Nanobody designs against the Copia protein

The target is the Copia protein of Ooceraea biroi: MEVRNNMIQGNEAVQHRRNKPKLPEIKLPSFNGEYTKWLFFKNSFETTIHQDNDLSVMQKHQYLVGVLEGEARKGVEGFTISNENYENAWQLLKDTYDNQTMIIGTHLNELLDVPVISKDNKADSLRQMIWHIKTHIASLKALSQPVEYWDTIVIHVAKKKLDFIEQRD

The starting nanobody, numbered sequentially like the target: EVQLVESGGGLVQPGGSLRLSCAASDYTLSNYAIGWYRQAPGKGREFVAAILPGGFTDYADSVKGRFTISRDNSKNTVYLQMNSLRAEDTAVYYCAAYDIYPSGKIYWGQGTQVTVSS

In silico complex, binder last:
């Protein structure tokens, strides 16, 4: 029994691996464990890979491992690529990084402490500050934060940064 | 580190169209604010257009209504569609990527020449 099973399993494993097509190159964001990038990664991976009924679960696992870096990669490295381990790896990432309190706090910190990025050109500095604010406000709105009531504080923080930029001249 | 490659530049007559592409070889651009800048001979580099991770777009007044910036995440590419080109649009066009988190790093491409002349 086991000798026949080993031969059959060996042949099926060889045929399975030989028949499995190469994963197509898909442009996906990588994820290294930064909380502020989790939502962009999760949404992109879910819509492109996770929800694609034409991909096998093993193909999804291969894509997942291929886009993970840093601490996120370390968290799932121990999983052998398999149907059961894909769902476990994906759930582990969600349990670890889908932490709304941490994500909200990180976006709030970025909003309250807008960095001065360009020192060479006031128009570029203002433009980049506005881009920074708009991006983090959009993320906070997607996290169901009542950003429509925050205009006074956001304007105050932006004005203090504009005053700082003008003083440097 | 992000490496950016622009393409699609060339010679075109006034009123013509070009589409510029900005691609990254090793990193996804969807997490970056992607901007197009241009520099004509003897002039400083000026802002043209940008697209943010959330889809917001921004344009310089001089190109509004003529240029359209877009992103194709499946190709990891940002495009600048330039219509109704004028002689004053002649410049080297640069793609730039701004990393909003952790913020402060700007990555520049090498540029692609656009020449609008009769």

All structures and binding effects described here come from computation rather than measurement.

Asn31, in the binder's CDR1 loop, only grazes the target's Phe40. What is the expected effect of N31I on binding?

Prediction: It should enhance binding. Ile31 settles against Phe40, and a nonpolar side chain probably suits that aromatic ring better than an amide does. This design becomes the parent, the best so far and the basis for the next change.

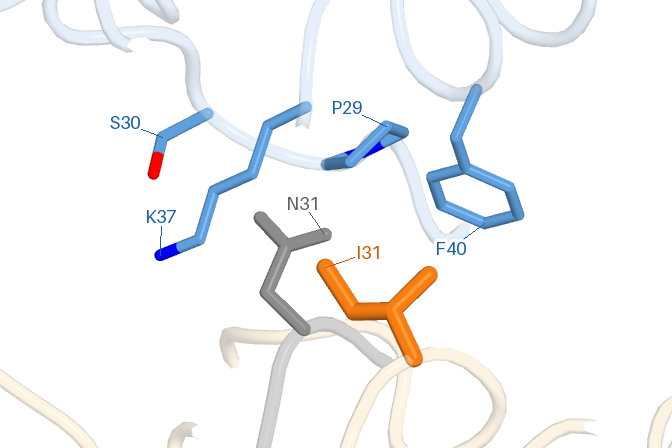
N31I near the target's Pro29, Lys37 and Phe40, with the old side chain gray, the new one orange and target residues blue. The close-ups each come from a single predicted structure, whose polar contacts are dashed; the discussion ignores those that don't recur across predictions.

The binder's Ile34, also in CDR1, has no steady contact with the target. What would you expect I34V to do to binding strength, if anything?

Prediction: Probably strengthen it. Val34 makes no steady contact either, but the binder's Tyr27 now meets the target's Lys27, and the binder's Thr28 trades the target's Phe40 for Pro29. The smaller side chain may act indirectly, letting the loop sit differently. The parent now carries N31I and I34V.

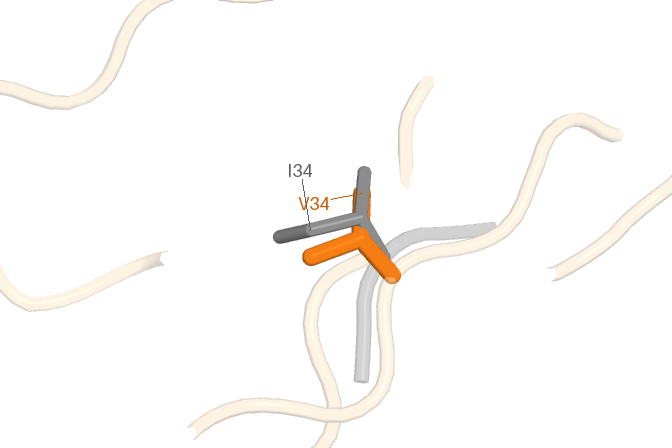
I34V, with no target residue close enough to be drawn.

The parent's Ile31 rests against the target's Lys37 and Phe40. True or false: restoring asparagine with I31N gives looser predicted binding.

Prediction: True, and by a wide margin. Asn31 still reaches Phe40 but not Lys37. The binder's Tyr27 and Ile106 lose their contacts, although its Arg45 gains a salt bridge to the target's Asp124. Isoleucine seems the better match for the ring and the lysine's hydrocarbon stem, and it stays.

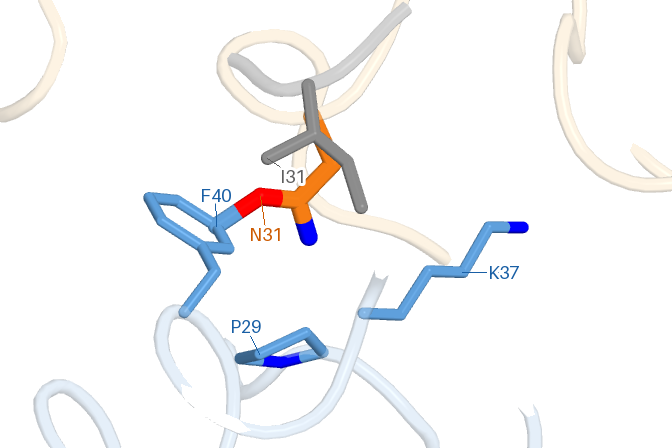
I31N beside the target's Pro29, Lys37 and Phe40.

Gly104, in the binder's CDR3, brushes the target's Ile117. How is G104P expected to affect binding?

Prediction: It should diminish binding greatly. The design has no reliable placement on the target, so its contacts cannot explain the result. Proline may forbid a backbone shape that glycine allows. The parent keeps Gly104.

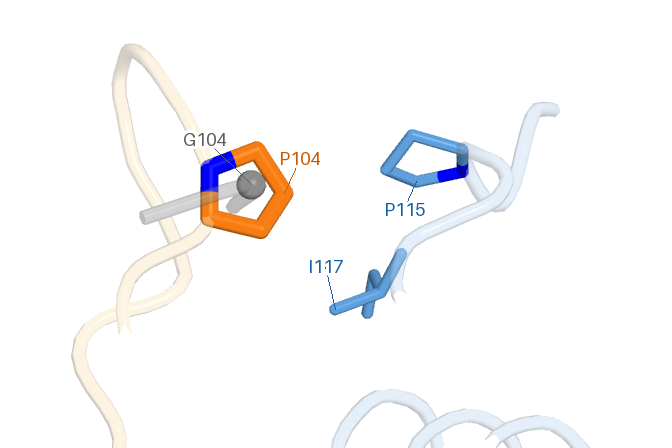
G104P near the target's Pro115 and Ile117.

The binder's Tyr98, in CDR3, lies against the target's Ile117, Gln128 and Trp131 and hydrogen-bonds to His132. What would you expect from Y98L?

Prediction: Probably much weaker binding, with no trustworthy arrangement of the complex. Leucine is hydrophobic but has neither the ring nor the hydroxyl, and either loss could matter. The change is dropped.

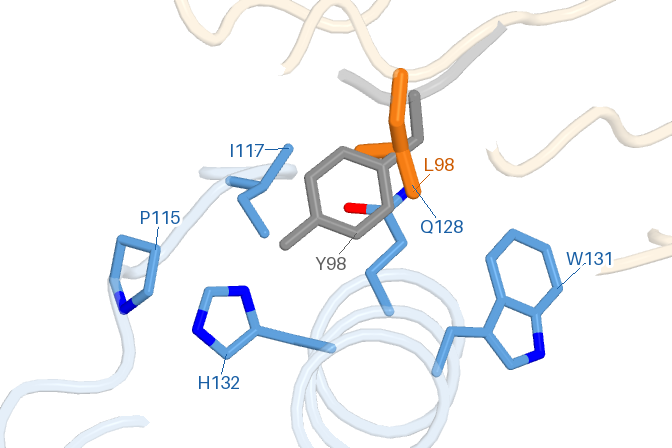
Y98L laid onto the parent's pose, among the target's Ile117, Gln128, Trp131 and His132.

In CDR2, the binder's Leu52 touches the target's Trp131 and Lys134. True or false: the L52Y design is predicted to bind less tightly than the parent.

Prediction: True, far less tightly. No dependable binding position emerges. Tyrosine may simply be too bulky for the space beside Trp131, so Leu52 remains.

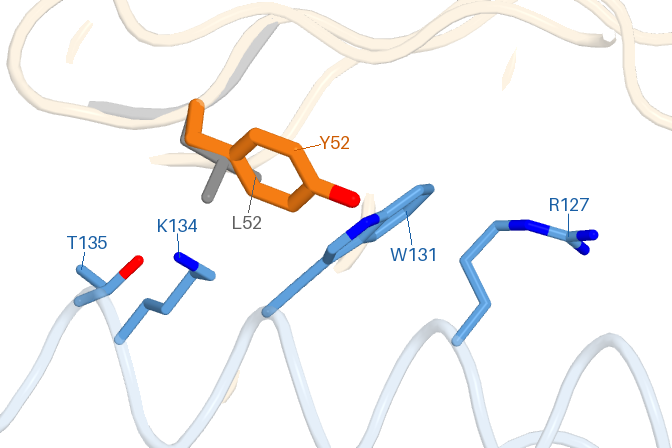
L52Y laid onto the parent's pose, near the target's Trp131 and Lys134.

Y98K puts a positive charge where the binder's tyrosine meets the target's Ile117, Gln128, Trp131 and His132. What is its expected effect?

Prediction: Binding should fall sharply, and the binder's placement is again uncertain. Leucine and lysine faring so poorly suggests that the site needs tyrosine's flat ring, its hydrogen bond or both. Tyr98 stays.

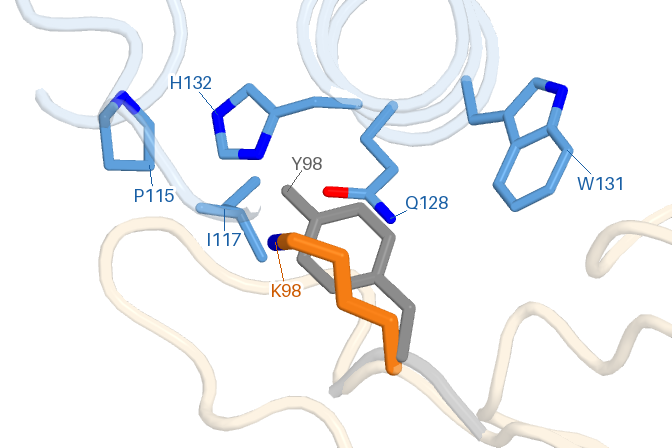
Y98K laid onto the parent's pose, among the target's Ile117, Gln128, Trp131 and His132.

The binder's Asp99, in CDR3, forms a salt bridge with the target's Lys37. What might D99Q do to binding?

Prediction: Probably weaken it considerably. Neutral Gln99 loses the bridge and only skims the target's Ile117, while the binder's Tyr27, Thr28 and Ile31 also give up contacts. The charge pair may help hold this whole side of the interface in place. Asp99 is retained.

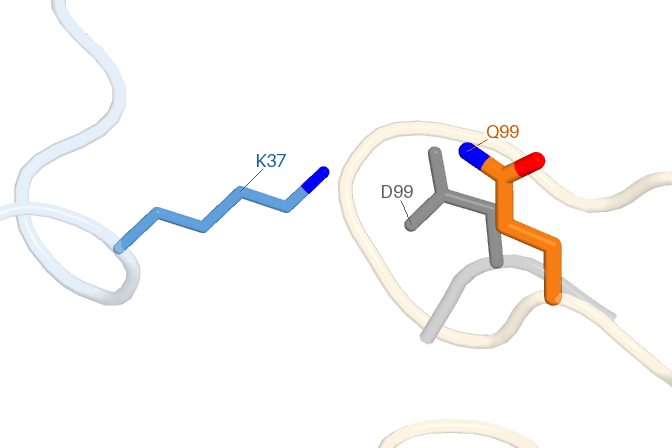
D99Q beside the target's Lys37.

The binder's Pro102, in CDR3, sits against the target's Glu34. True or false: P102G loosens predicted binding.

Prediction: False; the design binds much more tightly. Gly102 lightly touches the target's Glu34, Lys37 and Glu110. The binder's Tyr101 switches its backbone hydrogen bond from Lys37 to Thr36 on the target. Removing the rigid ring plausibly lets the loop fit better, even though the binder's Ile100 loses its packing against the target's His136 and Asp99 comes near the like-charged Glu34. P102G joins the parent.

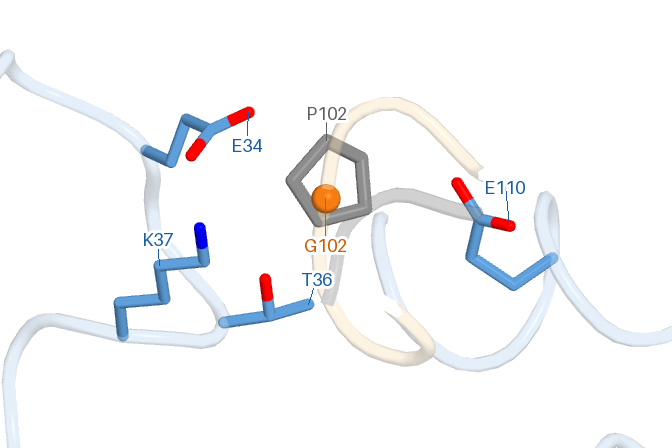
P102G near the target's Glu34, Thr36, Lys37 and Glu110.

The parent's Gly102 has only faint contact with the target's Glu34, Lys37 and Glu110. What effect is expected from G102D?

Prediction: Binding should drop steeply. Asp102 places a negative charge next to Glu34, and the binder's Ile100 loses a backbone hydrogen bond to the target's His136. Repulsion and crowding are both likely causes. The parent is unchanged.

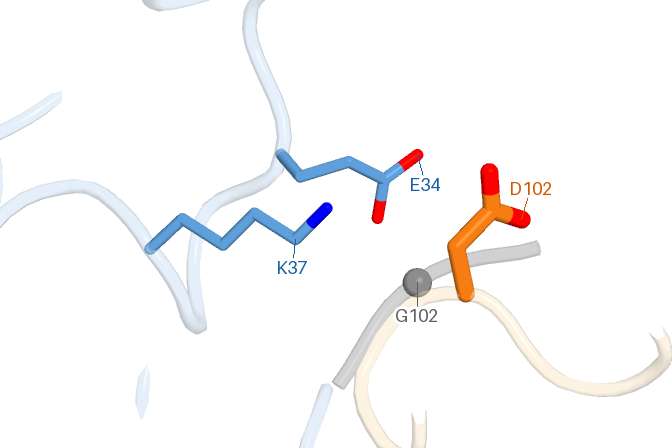
G102D beside the target's Glu34 and Lys37.

G102A adds just a methyl group where the binder's glycine skirts those same charged target residues. What would you expect it to do?

Prediction: Probably weaken binding, though less than aspartate does. Ala102 presses against Glu34, as proline did. Since glycine outperforms all three, the position appears to want either no side chain or glycine's backbone freedom. Gly102 stays.

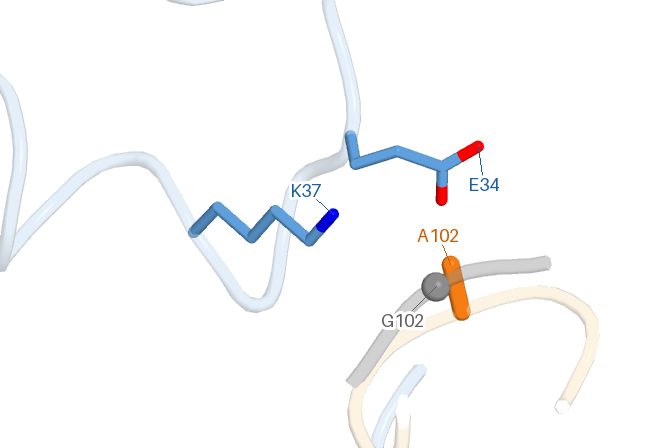
G102A beside the target's Glu34 and Lys37.

With Gly102 in place, the binder's Tyr98 contacts the target's Ile117 and hydrogen-bonds to His132. True or false: in this parent, Y98K is predicted to loosen binding.

Prediction: True, markedly so. Once more there is no credible model of the complex. The altered loop apparently still depends on the tyrosine, which is kept.

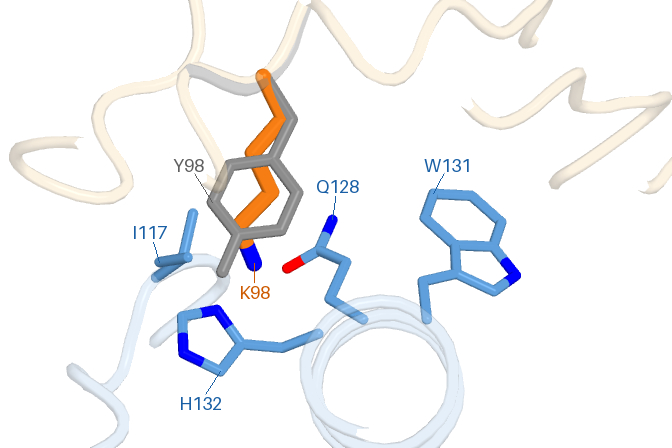
Y98K laid onto the parent's pose, near the target's Ile117, Gln128, Trp131 and His132.

The binder's Ile100, in CDR3, nestles against the target's Trp131, His132 and Thr135, and its backbone hydrogen-bonds to His136. What is the expected effect of I100V?

Prediction: Essentially none. Val100 loses Trp131 but keeps the other contacts, while the binder's Tyr98 adds packing against His132 and its Arg45 pairs with the target's Asp124. A slightly smaller branched side chain seems sufficient, but with no clear gain the parent keeps Ile100.

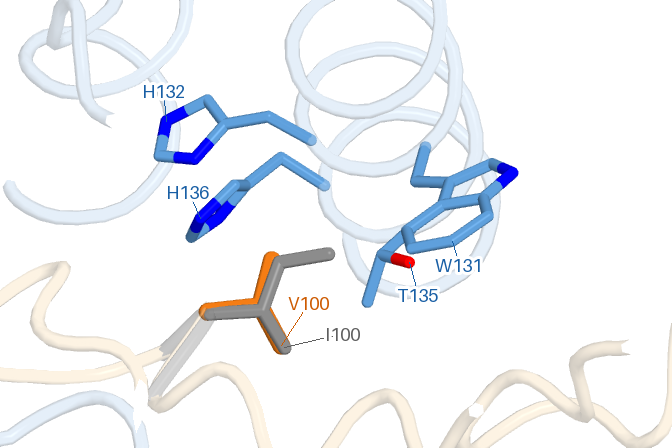
I100V among the target's Trp131, His132, Thr135 and His136.

I100H brings a polar ring to the binder position that touches the target's Trp131, His132, Thr135 and His136. What would you expect this to do to binding?

Prediction: Probably weaken it a great deal. His100 keeps those contacts, reaches the target's Gln128 and hydrogen-bonds to His132. However, the binder's Tyr98 loses its own bond to His132 and shifts from the target's Ile117 to Trp131. The added contacts appear to come at the expense of a more valuable neighbor. The change is discarded.

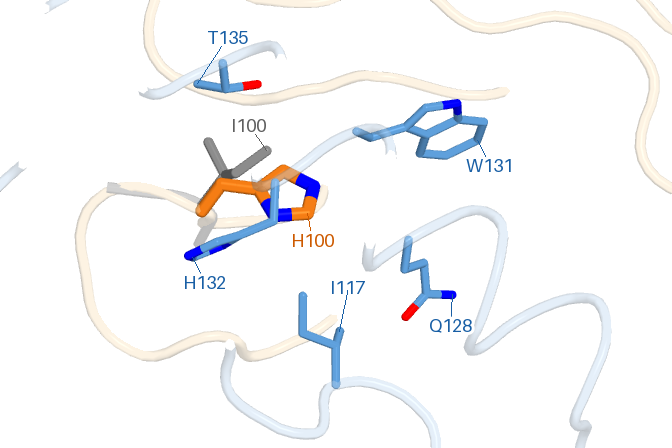
I100H near the target's Ile117, Gln128, Trp131, His132 and Thr135.

The binder's Tyr27, in CDR1, leans on the target's Lys27 and Leu28. True or false: the Y27R design has weaker predicted binding than the parent.

Prediction: False; binding is roughly equal. Arg27 exchanges that packing for a salt bridge with the target's Glu69, and the two seem to be of similar worth. The parent keeps Tyr27.

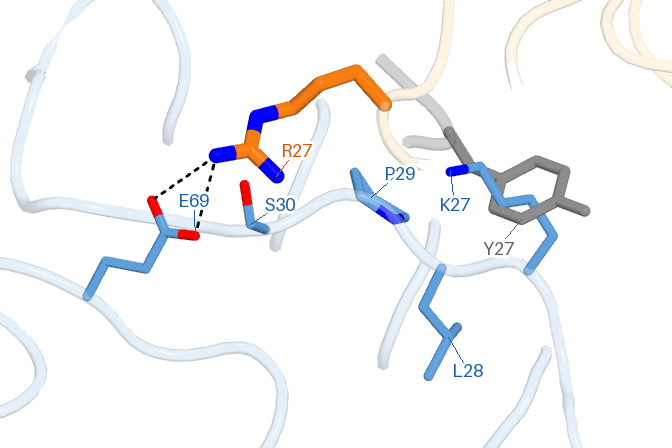
Y27R near the target's Lys27, Leu28 and Glu69.

The best design overall carries N31I, I34V and P102G. It has a confidently modelled interface and is predicted to bind far better than the starting nanobody: EVQLVESGGGLVQPGGSLRLSCAASDYTLSIYAVGWYRQAPGKGREFVAAILPGGFTDYADSVKGRFTISRDNSKNTVYLQMNSLRAEDTAVYYCAAYDIYGSGKIYWGQGTQVTVSS

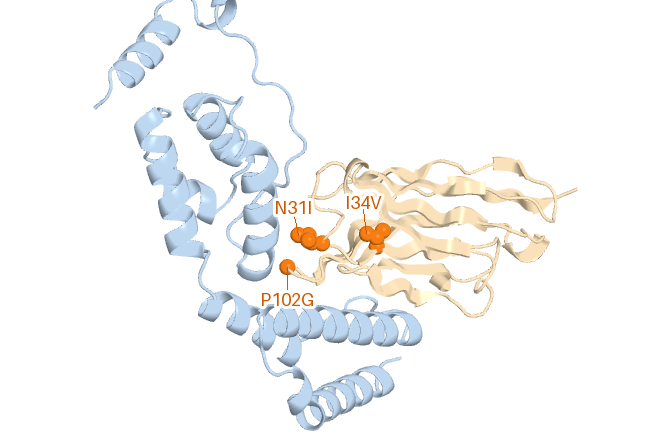
The final complex, with the target pale blue, the binder pale orange and side chains that differ from the start as orange spheres.

What does this target want from a binder? The predictions favor an interface centered on CDR3: tyrosine at 98 for the target's Ile117 and His132, a negative charge at 99 for Lys37, a branched nonpolar residue at 100 for His132 and Thr135, and glycine at 102 and 104. The binder's Tyr101, never varied, reaches widely across the target, from Thr36 and Lys37 to His136 and Ser139. In CDR1, the predictions favor isoleucine at 31 against the target's Lys37 and Phe40, and valine at 34, while 27 accepts tyrosine or arginine. In CDR2, they favor leucine at 52, which joins the binder's Phe47, Ala50 and Asp58 around the target's Trp131.

They argue against leucine or lysine at binder position 98, a neutral amide at 31 or 99, a bulky ring at 52 or 100, proline at 104, and any of the tested side chains at 102, especially an acidic one beside the target's Glu34.